User: Which surface of this Variovorax phage tail protein does my 86-residue minibinder cover?

Target: MTSEIKTGVTYTTEVVAPDGSVSQCSVEHNLVPIEGLNHMAAGTFKNGAQVGTWYIAPFEGDYTPTPDDKAATIAAAAQESTAYSAAARLEFVEGAVNNGAVDNSANKAEFVFNAPKVIRGVFLVSASPKGANTGTLISVVRFASQKTVDAGSTLRVVAGFAFASV

Starting binder: GISADELAEWMEEFLEDLENDPELRAFFYEHQGNPKEFFKEMRKKFPGISIYKAIGAMMLQMMIAGDPEQFEEFMELAEELLKEEQ

Reply: It covers a largely hydrophobic helical stretch of the target, from I34 to F45, and the neighbouring loops carrying V32, K46, P67, D68 and N99. The binder meets it mainly with helices 1, 2 and 4. All structures and binding changes here are computed, and none is confirmed by measurement.

User: How does a design with L60I and M63I compare with the start?

Reply: It probably underperforms it. In the binder's helix 4, L60 rests against target L37, and M63 against target M40 and T44. The mutant cannot be placed reliably. Isoleucine branches close to the backbone and may fit this helix poorly, though neither mutation is isolated. The starting design stays.

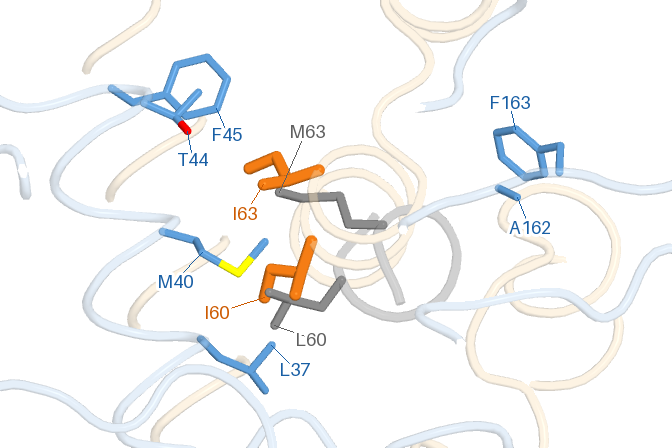
L60I and M63I near target L37, M40 and T44, with old side chains gray, new ones orange and target residues blue. Only one of the repeated predictions is pictured each time, with dashes for its possible hydrogen bonds; the discussion ignores those that don't recur across predictions.

User: True or false: A8S with L18Y would cost some binding.

Reply: True, a large loss is predicted. In helix 1, binder A8 touches target F45 and K46, while binder L18 grazes target I34 and L37. No dependable pose emerges. Serine may be too polar beside F45, or tyrosine too bulky at 18. Both are dropped.

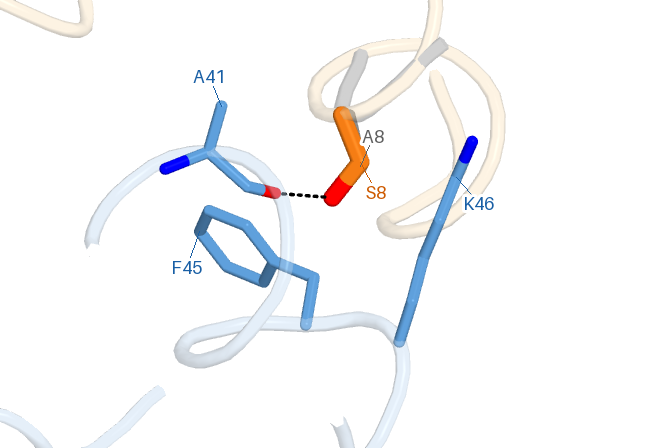
A8S beside target A41, F45 and K46.

User: What do I64V and F71M do to complex formation?

Reply: They are predicted to leave it about unchanged. Shortening binder 64, in helix 4, loses target L37 but keeps V32, and a backbone hydrogen bond to target V9 appears. Binder Q32 also bonds to the backbone of target N30. In helix 5, position 71 goes from no steady contact to brushing target A164. Gains and losses may cancel, and neither mutation is kept.

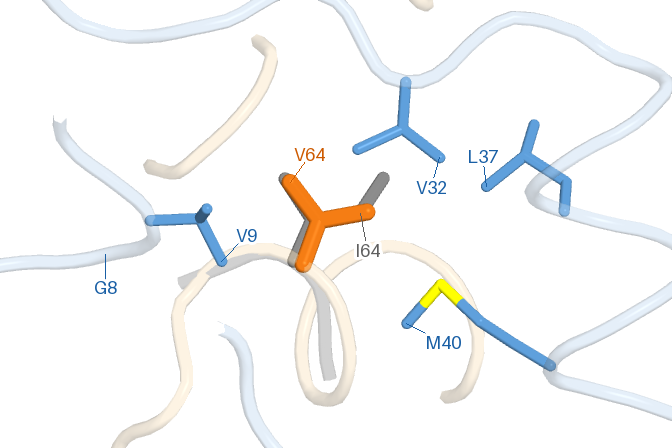
I64V among target V9, V32 and L37.

User: Do R25Y and M59Y disrupt association?

Reply: Yes, severely, according to the prediction. Binder R25, in helix 2, lies against target P67 and forms a salt bridge with D68. Binder M59, in helix 4, meets target F45. The mutant has no trustworthy placement. Either rigid ring could crowd its site, so the starting design remains.

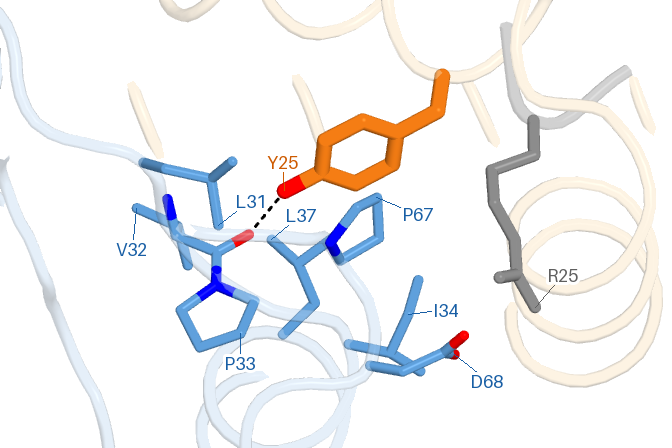
R25Y near target P67 and D68.

User: Is A8Y likely to gain or lose affinity?

Reply: It is likely to gain. Alanine reaches only target F45 and K46, whereas tyrosine also covers A41 and A42. Binder D5 gains a salt bridge to target K46 too. The ring presumably fills space over those small alanines that alanine, or the earlier serine, cannot. This becomes the best design so far.

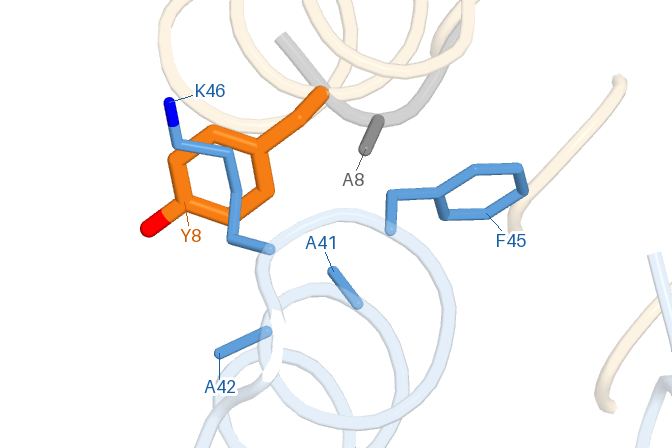
A8Y against target A41, A42, F45 and K46.

User: How do M11K and F71M compare with the best design so far?

Reply: They probably underperform it by a wide margin, and no reliable pose is found. Binder M11, in helix 1, sits against target A41 and F45, where lysine would bury a charge. F71 has no steady contact and F71M was in an earlier neutral design, so M11K is the likelier cause. Neither is kept.

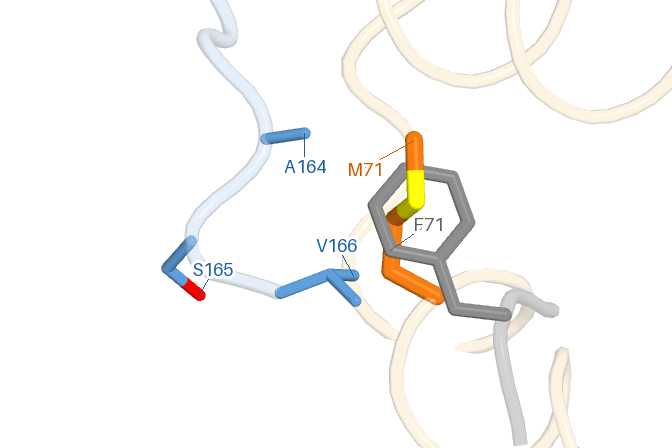
F71M near target A164, S165 and V166, with the variant laid onto the earlier design's pose.

User: True or false: P68K with F71M would cost some binding.

Reply: False, the design is predicted to gain binding. Binder P68, in helix 5, touches target G100. K68 instead lies against target N99 and hydrogen-bonds to it through the backbone, plausibly because replacing proline supplies a backbone NH. Binder D67 and E69 also bond to N99, and binder Y29 settles against target V32. M71 has no steady contact. Both mutations carry forward.

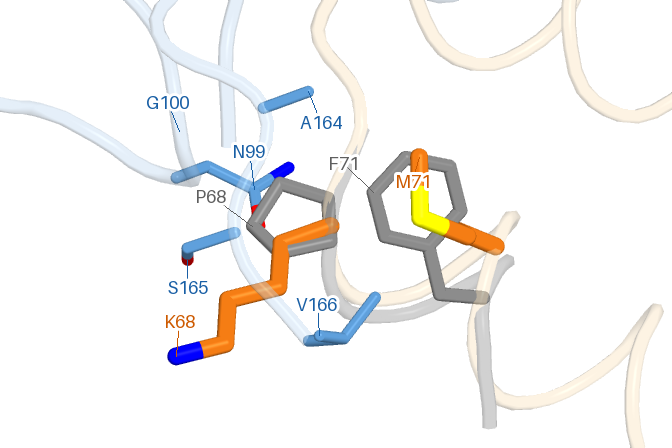
P68K and F71M with target N99, G100 and A164.

User: What happens to complex formation with M11K, Y29F, I64L and E69D?

Reply: It is predicted to be strongly disfavoured, with no credible pose. Lysine again enters the hydrophobic site at 11. Phenylalanine lacks the hydroxyl through which binder Y29, in helix 2, bonds to the backbone of target V32. I64L reshapes a contact with target V32 and L37, and E69D alters a residue whose backbone bonds to target N99. The blame cannot be divided, and all are discarded.

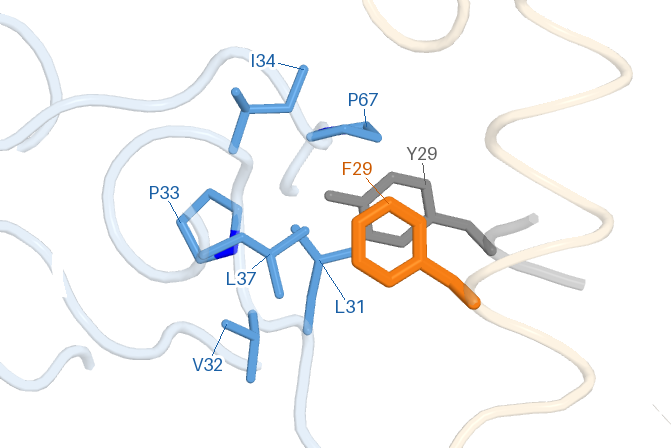
Y29F beside target L31, V32 and P67.

User: Do Y8P and Y29V disrupt association?

Reply: Yes, a major disruption is expected, and the binder cannot be positioned reliably. Proline removes the ring covering target A41, A42, F45 and K46 and may kink helix 1. Valine at 29 is probably too short to span target L31, V32 and P67, and has no hydroxyl. Both tyrosines stay.

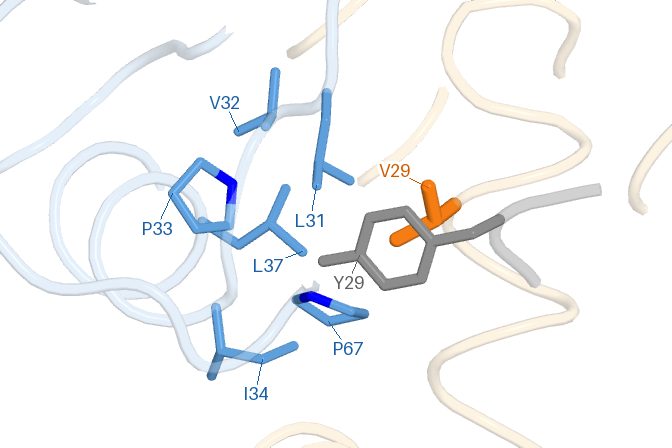
Y29V near target L31, V32 and P67.

User: Is A4K likely to gain or lose affinity?

Reply: Likely neither; affinity probably holds. Binder A4, early in helix 1, only skims target F45. Lysine makes fuller contact, presumably through its hydrocarbon stem, but that brings no clear benefit. It is not adopted here.

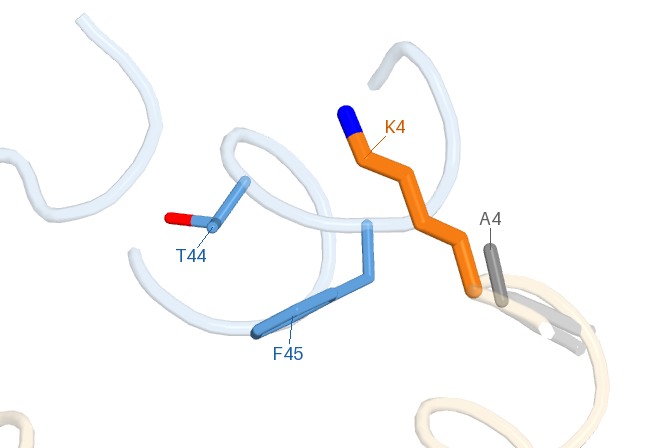
A4K beside target T44 and F45.

User: How do M63V and D67S measure up to the best design so far?

Reply: They probably fall far short. Binder M63 touches target M40, T44 and F45, and valine loses T44. Serine in the binder's loop gives up D67's hydrogen bond to target N99. Binder K68 and Q32 also lose bonds to the target's backbone. New contacts, binder P35 with target I5 and binder M71 with target F45, apparently do not compensate. Neither mutation is kept.

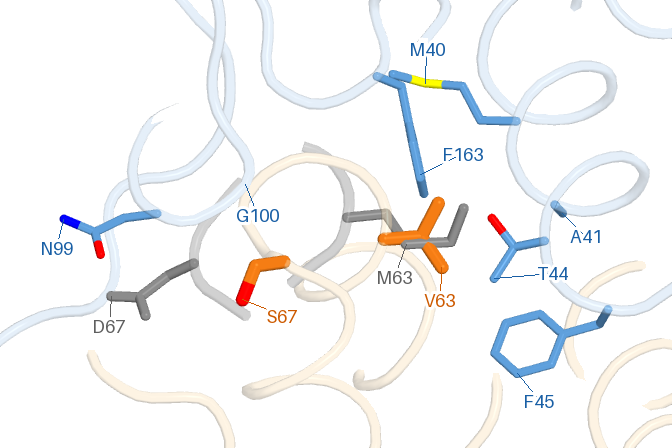
M63V and D67S with target M40, T44, F45 and N99.

User: True or false: L15M, L60R, D67V and Q70R together would cost some binding.

Reply: True, much binding is predicted to be lost, and no convincing pose remains. Binder L15, in helix 1, contacts target L37 and N38. L60R puts a charge near hydrophobic target L37 and A41, and valine cannot make D67's side-chain bond to target N99. Binder Q70 has no steady contact. Several causes are plausible, and all four are dropped.

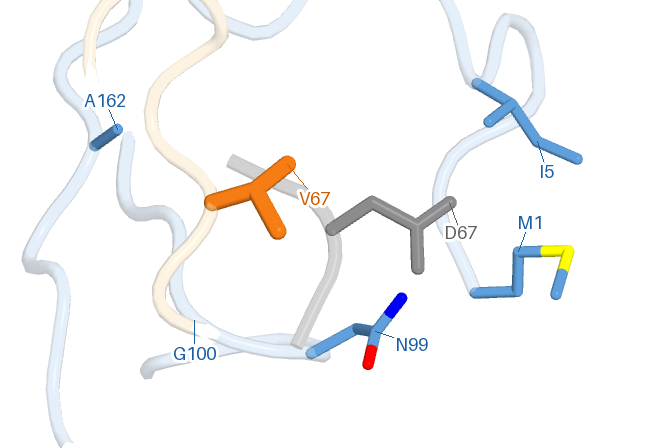
D67V near target N99 and G100, with the variant laid onto the earlier design's pose.

User: What do A4K, L7I, M59T and M63L do to complex formation?

Reply: They are predicted to favour it. Binder K4 touches target F45 more fully, I7 and T59 keep their predecessors' contact with F45, and L63 still meets target M40, T44 and F45. Such similar contacts do not explain the gain, and A4K alone was neutral. Leucine may suit helix 4 better than isoleucine or valine at 63, but no mutation can take the credit. All four carry forward.

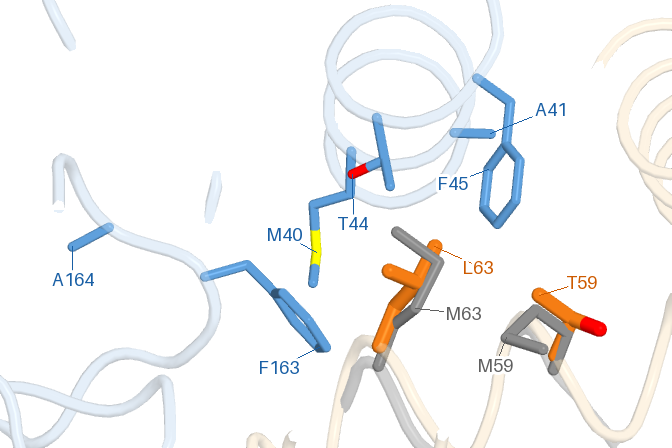
M63L and M59T against target M40, T44 and F45.

User: Do Q32Y, L60A, I64V and E69Q disrupt association?

Reply: Yes, it is predicted to weaken. Binder Q32, in a loop, hydrogen-bonds to target N30 and V32; tyrosine keeps the V32 bond but loses N30. Binder A60 only grazes target L37, V64 loses it, and Q69 loses the backbone bond to target N99. Binder L18 gains contact with target I34, apparently too little to offset these losses. None is kept.

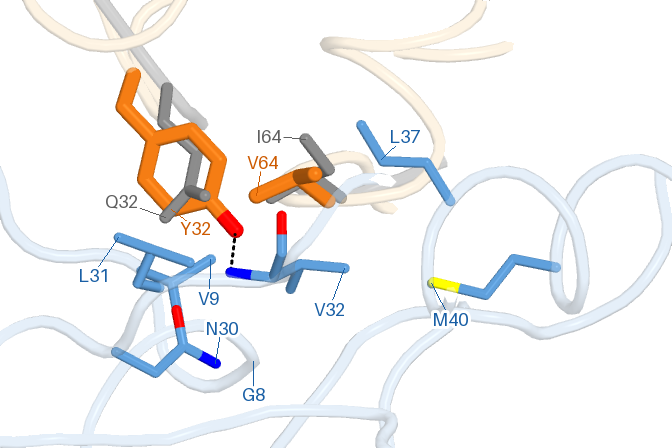
Q32Y and I64V with target N30, V32 and L37.

User: Is a design with R25Q and M75L likely to gain or lose affinity?

Reply: It is likely to gain. Binder Q25 keeps target P67 but gives up the salt bridge to D68, which therefore seems dispensable. In helix 5, position 75 had no steady contact, and leucine now reaches target F45, as does binder M71. Binder L18 and L60 close in on target I34 and L37 respectively, while binder I64 loses target V32. Fuller hydrophobic cover may explain the gain. Both mutations are kept.

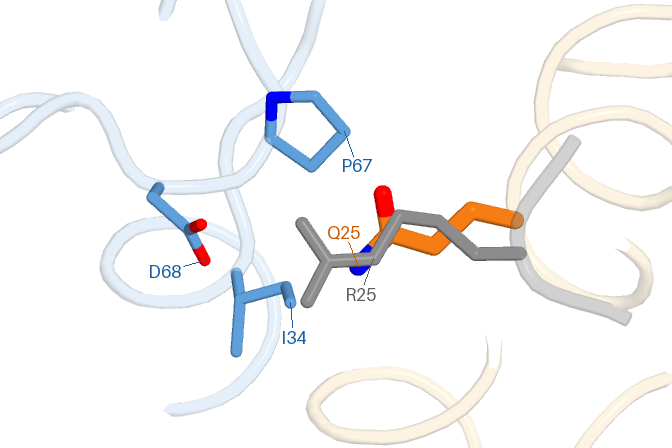
R25Q near target P67 and D68.

User: How do M11I, E19I, F28H and Y29N compare with the best design so far?

Reply: They probably underperform it badly. Binder I11 still meets target A41 and F45, and I19 still meets target I34. In helix 2, however, H28 only skims target L37, which phenylalanine covered. N29 loses the bond to target V32 and scarcely reaches L31 and P67. Binder D67 and K68 also lose bonds to target N99. The smaller, polar residues in helix 2 are plausible causes, and all four mutations are dropped.

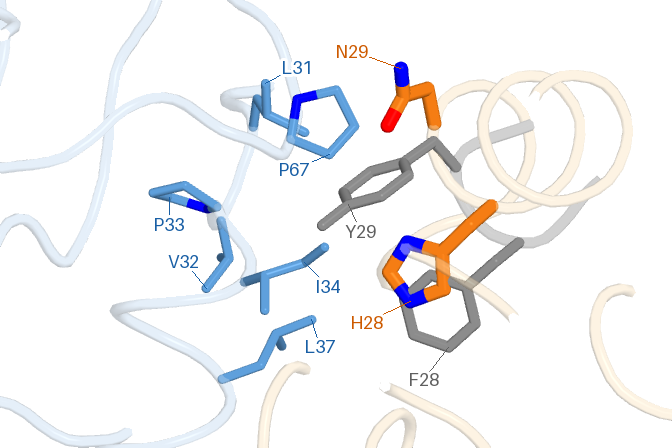
Y29N and F28H near target L31, V32, L37 and P67.

User: Which design is best overall, and what does this target want?

Reply: The best carries A4K, L7I, A8Y, R25Q, M59T, M63L, P68K, F71M and M75L. It is predicted to bind far better than the start, with a confidently modelled interface.

Final binder: GISKDEIYEWMEEFLEDLENDPELQAFFYEHQGNPKEFFKEMRKKFPGISIYKAIGAMTLQMLIAGDKEQMEEFLELAEELLKEEQ

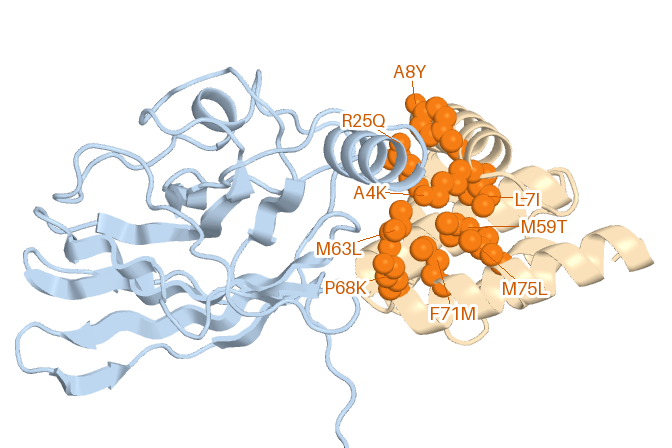
The final complex, with the target pale blue, the binder pale orange and side chains that differ from the start as orange spheres.

The predictions favour surrounding target F45 with nonpolar surface, supplied by binder K4, I7, M11, T59, M71 and L75. Tyrosine at binder 8, the only gain traced to a single mutation, covers target A41 and A42. Target L37 suits hydrophobic residues at binder 15, 28, 60 and 64, while target M40 and T44 suit leucine or methionine at binder 63.

At the edges, the predictions favour hydrogen bonds: binder Y29 and Q32 to the target's N30–V32 loop, and binder D67, K68 and E69 to target N99. The salt bridge to target D68 appears optional.

They argue against lysine at binder 11, arginine at 60, proline at 8, isoleucine or valine at 63, tyrosines at 25 and 59 together, and replacing Y29 or D67. These cautions all come from combined mutations, so each is less certain on its own.